A glutamate juts from a helix in the middle of this binding site, with a second glutamate one turn along and a patch of leucine and isoleucine beside it. The target is a bacterial tRNA (guanine-N(1)-)-methyltransferase C-terminal domain-containing protein, and the binder is a nanobody of 125 residues.

Target sequence: MYLYIGLVHYPVYNKNSKIIASAITTVDLHDLSRLARTYNARKFFVITPLEDQQLLVEKVIRHWTKGYGARYNPNRKEAIELVAVSPSLEQTIEKITEFEGKTPLIIATDASKENGRYISYEKARSIVFNDDVVILIFGTAWGLDKTVLNQADYVLDPVSGRMGYNHLSVRAAAAIILDRLAGARL

Starting nanobody: QVQLQESGGGLVQAGGSLRLSCAASGRPVRFLINGWFRKAPGKEREFVAAIRWLVGTTYYADSVKGRFAFSRDNAKNTVYLQMNSLKPEDTAVYYCVATLKLSDEYPSESVYQYWGQGTQVTVSS

Here is the predicted structure of the unmutated complex.
């Protein structure tokens, strides 16, 4: 399994359908890095062009891998060690290509079912357990830009309940999706 | 590791149109930053256009803006440059270029890691 996780802060939509670079939240770093460790992802990329946000992420990594946080909570250190900062989706894909020797398949996530080539969770799970290199990308704010969704190899069906509510936070959506794709079951 | 091969150059009358092709190998074109440069006789090589496919951002030299446009075919892993309203001063050897690096200076030749061999475009008056 050659699974990577990307949290995309640019390009994403705000509530007014304008393309923005969203701000990093430290709770996302901690929760998604723990999910990445739990499901044996190889790296968790935080993707933002904003240098001040990149520096914020690097400070969090340093604190929990080498500073006081590392001595205080070694389990959190083990998770945070998977976090990598990248300025763009293009450079993220190139970094993964350098690590693995082949270009990753992009599986995108979308809260609405409007764009891209949708696949079932069953098919996506088979891809993840293949010899393929895969990056699973999540959008922040009001979701991934439509151009990014159209460039993905596949888009996952939205996580929804029986009554049509599908407005989960990225952390909750990632937990459900990662368990469906890489969790222990059968 | 990326290889680029241009085609579609030729002779065209002023006011006409031409579509250049650039077939890429080694990386999916949607993950590249693609561009075009051109060299006219007696002039230095100059920037024509660039695109970041993944996010849809385009850059055009002022001399071609509104007349030239990018498109692509993912199945053929090929980039196209549609050139409309051609002028005699567009006569040049056109080079397809690509990079994997993010940059603020896409008009600069030093940004581009991969270069094609060039295709001749001749615009007659």
């Amino acid at each position: 399994m050659y699974l990577y996780i990307g949290l995309v802060h640019y390009p994403v939509y705000n509530k007014n359908s304008k393309i923005i670079a969203s701000a990093i939240t430290t709770v996302d770093l901690h929760d998604l890095s723990r999910l990445a460790r739990t499901y044996n992802a190889r790296k968790f990329f935080v993707i933002t062009p904003l240098e001040d946000q990149q520096l914020l992420v690097e400070k969090v990594i340093r604190h929990w891998t080498k500073g006081y946080g590392a001595r205080y909570n070694p389990n959190r250190k083990e998770a945070i060690e998977l976090v990598a900062v990248s300025p763009s989706l293009e450079q993220t894909i190139e970094k993964i290509t350098e690590f693995e020797g082949k270009t990753p398949l992009i599986i995108a996530t979308d809260a609405s079912k409007e764009n891209g080539r949708y696949i079932s969770y069953e098919k996506a799970r088979s891809i993840v357990f293949n010899d393929d290199v895969v990056i699973l990308i999540f959008g922040t704010a009001w979701g991934l830009d439509k151009t990014v969704l159209n460039q993905a190899d596949y888009v996952l069906d939205p996580v929804s309940g029986r009554m049509g509510y599908n407005h989960l936070s990225v952390r909750a959506a990632a937990a459900i999706i990662l368990d469906r794709l890489a969790g222990a079951r059968l | 590791q990326v290889q680029l091969q241009e085609s579609g150059g030729g002779l065209v009358q002023a006011g006409g149109s031409l579509r250049l092709s650039c077939a890429a190998s080694g990386r999916p074109v949607r993950f590249l930053i693609n561009g075009w440069f051109r060299k006219a006789p007696g002039k230095e090589r100059e920037f024509v256009a660039a695109i970041r496919w993944l996010v849809g951002t385009t850059y055009y030299a002022d001399s071609v803006k509104g007349r030239f446009a990018f498109s692509r075919d993912n199945a053929k892993n090929t980039v196209y440059l549609q050139m409309n309203s051609l002028k005699p001063e567009d006569t040049a050897v056109y080079y397809c270029v690509a990079t994997l690096k993010l940059s603020d200076e896409y008009p600069s030749e030093s940004v581009y890691q991969y270069w094609g061999q060039g295709t001749q475009v001749t615009v007659s008056s």

Every structure and outcome here is computed, and none has been checked by experiment. Residues are numbered sequentially along each chain, without an antibody numbering scheme.

That central glutamate is the target's Glu90, and its neighbor is Glu94. The nanobody starts with all three binding loops, CDR1, CDR2 and CDR3, in contact with the target. Each design makes one mutation in the best design so far and is compared with it.

## Design 1: Arg52 to His

The binder's Arg52, in CDR2, forms a salt bridge with the target's Glu90. Can histidine do the same job?

Prediction: Affinity falls sharply, and no reliable binding pose emerges. Histidine is shorter and mostly neutral, so it probably supplies neither the reach nor the charge for the bridge.

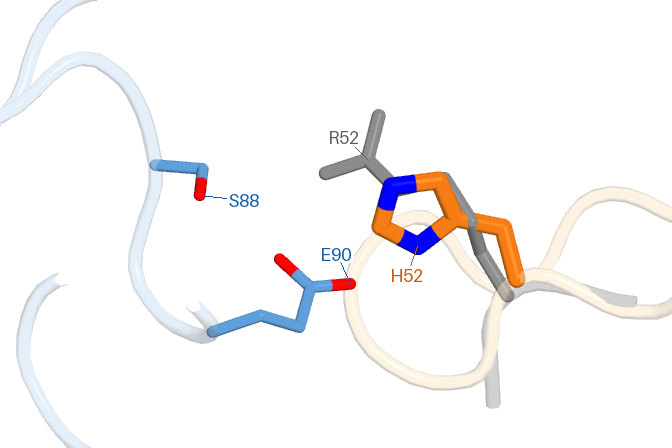
Arg52 to His overlaid on the earlier pose near Ser88 and Glu90, with the old side chain gray, the new one orange and target residues blue. The close-ups each come from a single predicted structure, whose polar contacts are dashed; only those that persist from model to model count as bonds in the text.

## Design 2: Arg52 to Glu

What happens if the same CDR2 arginine, paired with the target's Glu90, becomes a glutamate?

Prediction: Affinity drops steeply, leaving the nanobody's placement uncertain. An attraction has likely become a repulsion between two acids.

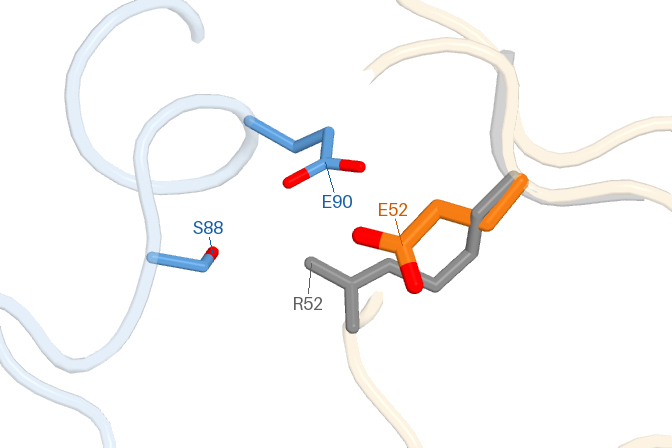
Arg52 to Glu overlaid on the earlier pose, beside the target's Ser88 and Glu90.

## Design 3: Phe31 to Leu

In CDR1, Phe31 rests against the target's Ile93 and Ile106. How does leucine, another hydrophobic residue, suit this patch?

Prediction: There is a large fall in affinity, with no dependable pose. Hydrophobicity alone seems insufficient, perhaps because it takes a broad, flat ring to cover both isoleucines.

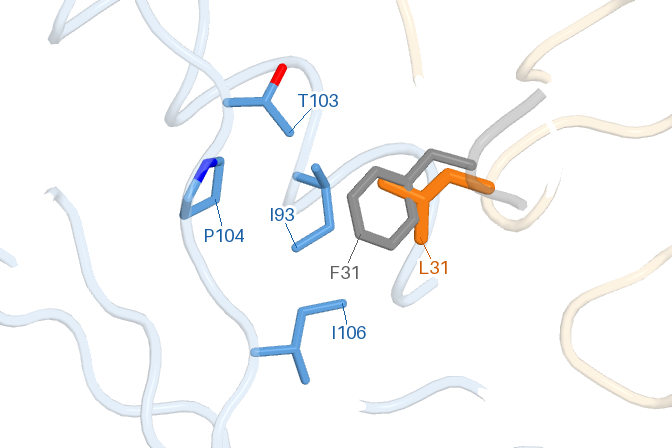
Phe31 to Leu, with the target's Ile93, Thr103, Pro104 and Ile106.

## Design 4: Leu100 to Lys

The binder's Leu100, in CDR3, lies against the target's Glu94. What does a positive charge do next to this acid?

Prediction: Affinity falls, and the complex cannot be placed with confidence. Although lysine could pair with glutamate, this position may depend more on nonpolar packing against the glutamate's carbon stem.

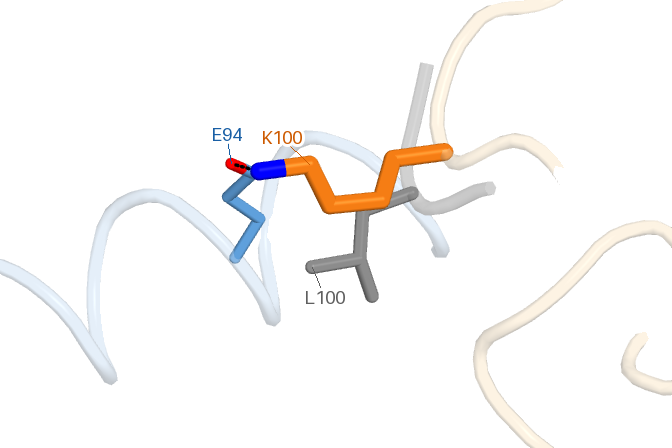
Leu100 to Lys, next to the target's Glu94.

## Design 5: Tyr106 to Thr

The binder's Tyr106 sits in CDR3 and has no lasting contact with the target. Does swapping it for a small threonine matter?

Prediction: Affinity rises, and this becomes the best design so far. Threonine makes no consistent contact either, so contacts don't explain the gain. An effect on the loop's shape is one possibility.

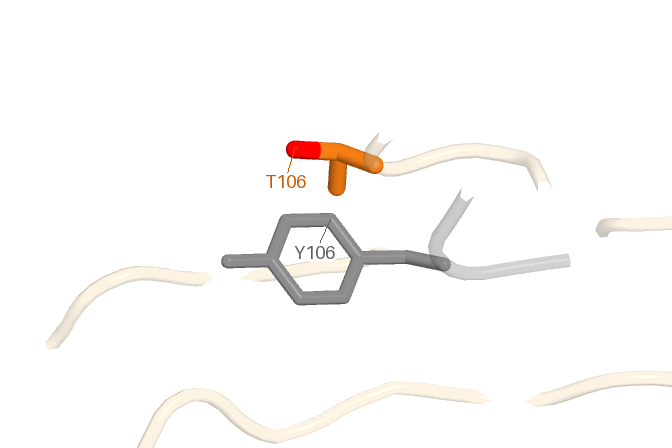
Tyr106 to Thr, with no target residue close enough to be drawn.

## Design 6: Gly56 to Arg

With Thr106 carried forward, the next mutation is at CDR2's Gly56, which just grazes the target's Thr147. How does a long, charged side chain fare here?

Prediction: A heavy loss of affinity follows, and no convincing pose is found. Arginine may crowd the target, or the loop may need a backbone bend that glycine adopts more easily.

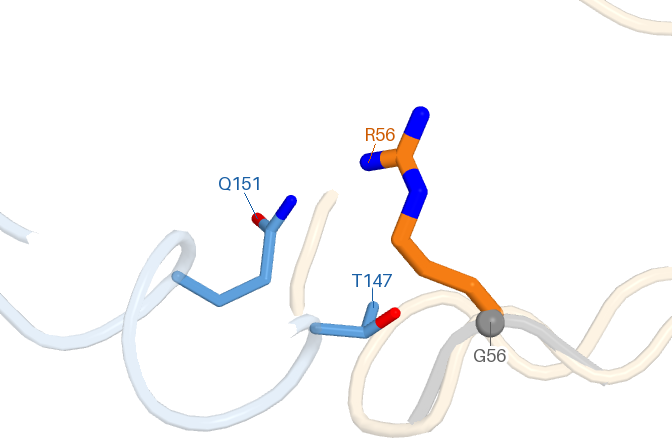
Gly56 to Arg overlaid on the earlier pose, near the target's Thr147 and Gln151.

## Design 7: Leu102 to Gln

In the best design so far, CDR3's Leu102 brushes the target's Ser88 and Gln91. What does glutamine make of these polar neighbors?

Prediction: Affinity falls a long way, and the binding mode is unresolved. A flexible amide may be a poor trade for leucine's nonpolar surface, even among polar residues.

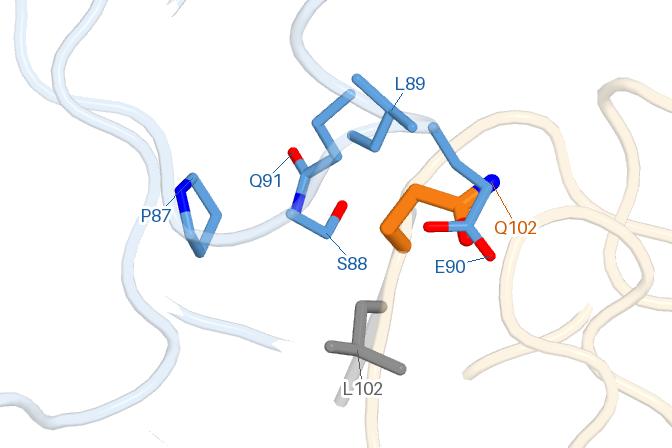
Leu102 to Gln overlaid on the earlier pose, along the target's Pro87 to Gln91.

## Design 8: Arg52 to Val

Back in CDR2, can a compact, hydrophobic valine replace the arginine that bridges to the target's Glu90?

Prediction: Affinity plunges, again without a trustworthy pose. Histidine, glutamate and valine differ widely, but all lack a long, positively charged side chain, which points to the salt bridge as the common loss.

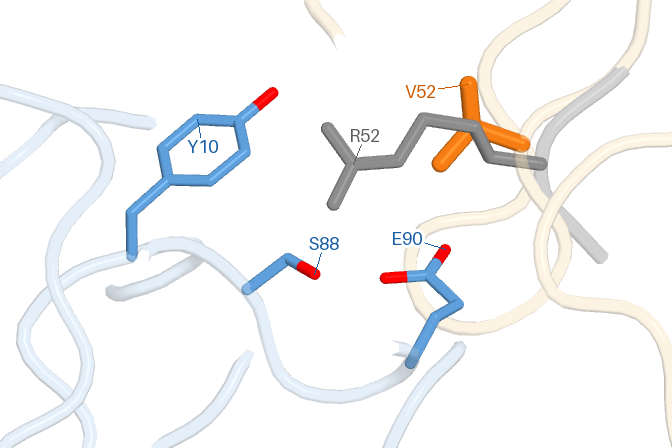
Arg52 to Val overlaid on the earlier pose, with the target's Tyr10, Ser88 and Glu90.

## Design 9: Arg27 to Leu

CDR1's Arg27 forms its own salt bridge, with the target's Glu94. What if leucine takes its place?

Prediction: Affinity goes down. Leu27 only skims the target's Ile93, Thr97 and Thr103, and those light touches apparently do not repay the lost charge pair.

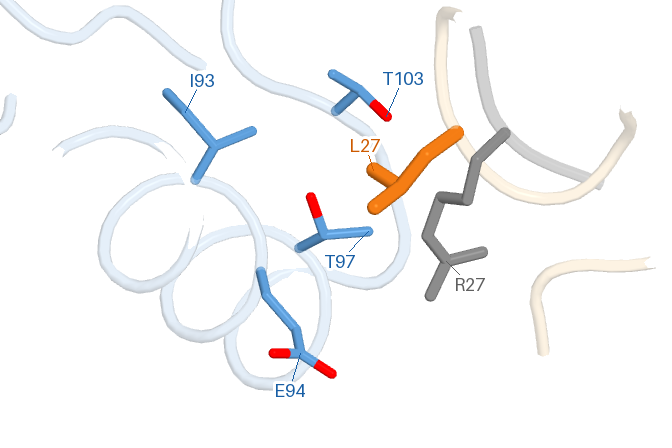
Arg27 to Leu, among the target's Ile93, Glu94, Thr97 and Thr103.

## Design 10: Leu102 to Tyr

The binder's Leu102 still makes only glancing contact with the target's Ser88 and Gln91. How does an aromatic ring compare?

Prediction: Affinity rises, and Tyr102 joins Thr106 in the best design so far. The tyrosine presses against Ser88, and its backbone forms a hydrogen bond with Gln91. Taken with the glutamine result, this suggests that the position benefits from a broad packing surface more than from polarity alone.

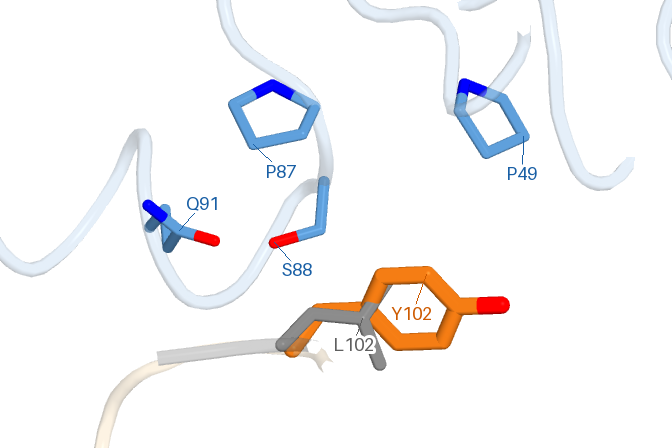
Leu102 to Tyr, with the target's Pro49, Pro87, Ser88 and Gln91.

## Design 11: Phe31 to Gly

CDR1's Phe31 now nestles against the target's Ile93, Thr103 and Ile106. What follows if its side chain is removed altogether?

Prediction: The fall in affinity is large, and no clear pose remains. Glycine presumably leaves the hydrophobic patch uncovered and may also loosen the loop.

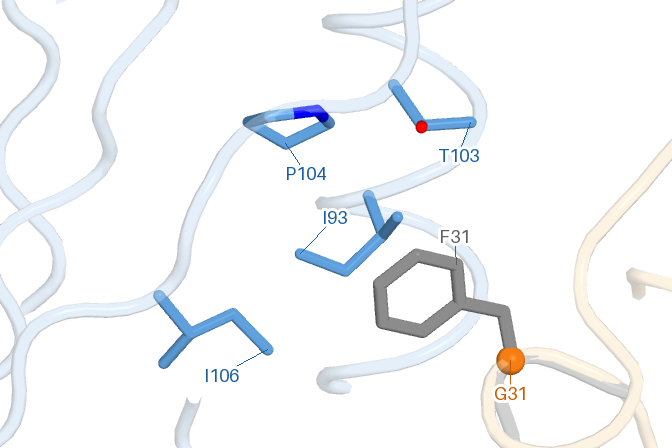
Phe31 to Gly overlaid on the earlier pose, facing the target's Ile93, Thr103, Pro104 and Ile106.

## Design 12: Phe31 to Tyr

Tyrosine adds one hydroxyl to the binder ring that meets the target's Ile93, Thr103 and Ile106. What difference does it make?

Prediction: Affinity falls, though less severely than with leucine or glycine. Tyr31 keeps all three contacts and adds a hydrogen bond to the backbone of the target's Pro104. The ring seems to preserve the fit, but the new bond may not cover the cost of pulling a hydroxyl out of water.

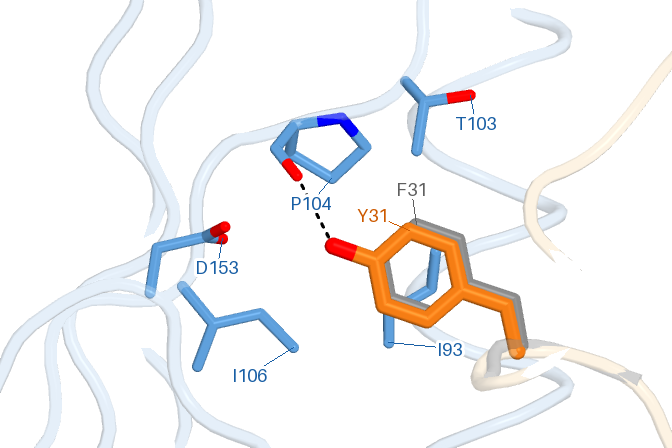
Phe31 to Tyr, with the target's Ile93, Thr103, Pro104, Ile106 and Asp153.

## Design 13: Lys101 to Gln

In CDR3, Lys101 leans on the target's Gln91. Is a neutral glutamine interchangeable with it?

Prediction: Affinity drops markedly, and the nanobody has no well-defined position. One packing contact hardly explains so large an effect. Lysine's charge may help near this acidic helix, or its side chain may support the loop.

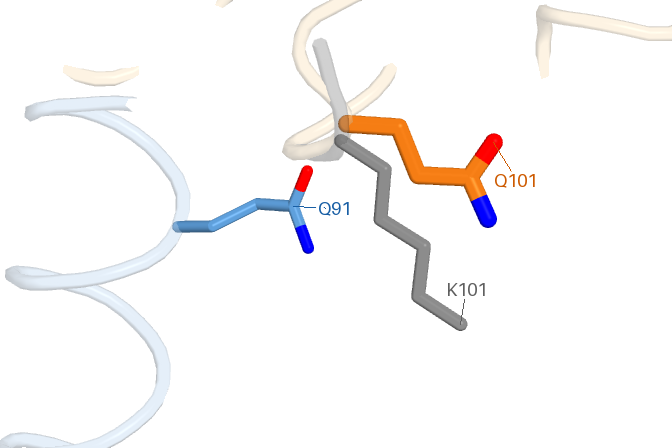
Lys101 to Gln overlaid on the earlier pose, beside the target's Gln91.

## Design 14: Leu100 to Trp

What happens when the binder's Leu100, lying against the target's Glu94, becomes a bulky tryptophan?

Prediction: Affinity climbs, so Trp100 is carried forward. It packs against both Gln91 and Glu94, probably offering the broad nonpolar face that lysine lacked. Elsewhere, the binder's Arg27, Pro28 and Tyr102 gain contacts with the target's Thr97, Thr103 and Pro49, respectively, while Lys101 leaves Gln91.

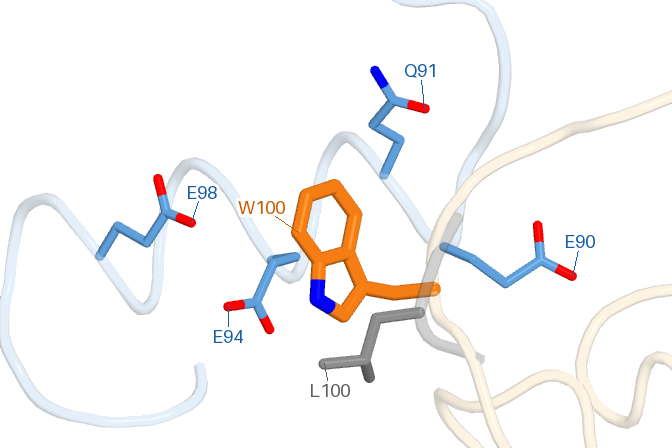
Leu100 to Trp, with the target's Glu90, Gln91, Glu94 and Glu98.

## Design 15: Pro28 to Ile

CDR1's Pro28 sits against the target's Thr103. Proline restricts the backbone, so what does isoleucine do in its place?

Prediction: Affinity rises sharply, the pose shifts, and the mutation is kept. Ile28 itself only brushes the target's Thr97, Gly101, Lys102 and Thr103. However, the backbone of the binder's Arg30 now hydrogen bonds to Thr103, and its Leu32 settles against Glu90 and Ile93.

In exchange, Arg27 gives up its Glu94 salt bridge and its Thr97 contact, and Arg30 loses a hydrogen bond to the backbone of Gln151. The gain likely comes from CDR1 reseating once the proline is gone.

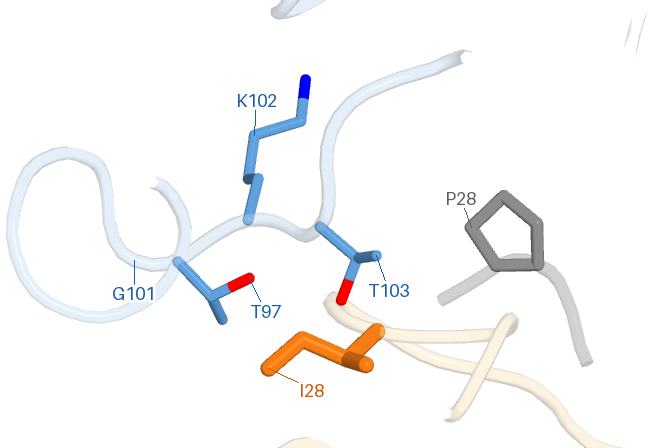
Pro28 to Ile, with the old binder overlaid on the new pose near the target's Thr97, Gly101, Lys102 and Thr103.

## What this target favors

The best design overall carries Pro28 to Ile, Leu100 to Trp, Leu102 to Tyr and Tyr106 to Thr. Its predicted affinity is far above that of the start, and its interface is modelled with confidence.

Final nanobody: QVQLQESGGGLVQAGGSLRLSCAASGRIVRFLINGWFRKAPGKEREFVAAIRWLVGTTYYADSVKGRFAFSRDNAKNTVYLQMNSLKPEDTAVYYCVATWKYSDETPSESVYQYWGQGTQVTVSS

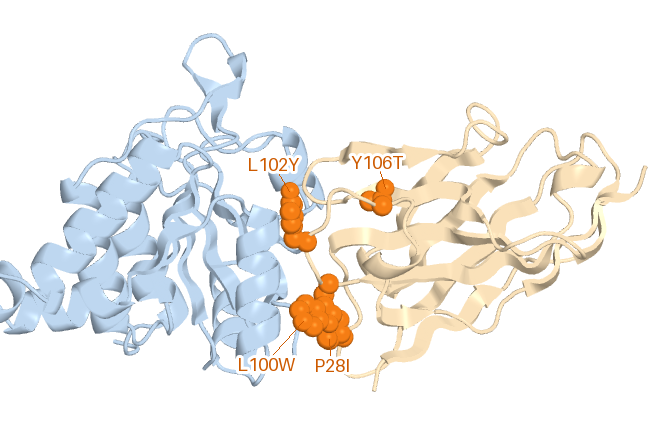
The whole final complex, with the target pale blue, the binder pale orange and side chains that differ from the start as orange spheres.

The predictions favor a long positive side chain at binder position 52, facing the target's Glu90, and large aromatics along the same helix. In the final pose, Trp100 covers Glu94, Thr97 and Glu98, while Tyr102 packs against Glu90 and Gln91 and makes a backbone hydrogen bond to Glu94. Arg27, preferred over leucine, now hydrogen bonds to the backbone of the target's Glu100 and Gly101.

Other contacts come from binder residues that were never varied. Leu32 meets the target's Glu90 and Ile93, and Leu54 meets Leu89, Glu90 and Ile106. Arg30 bridges to Asp153, and the framework's Arg72 hydrogen bonds to Gln151.

The predictions also favor isoleucine over proline at binder position 28 and threonine over tyrosine at 106, probably for indirect reasons. They support keeping Phe31, Gly56 and Lys101, though all three were tested before the pose shifted. They argue against removing the charge at 52, shrinking the ring at 31 or adding a hydroxyl to it, and trading packing surface at 100 or 102 for a flexible polar side chain.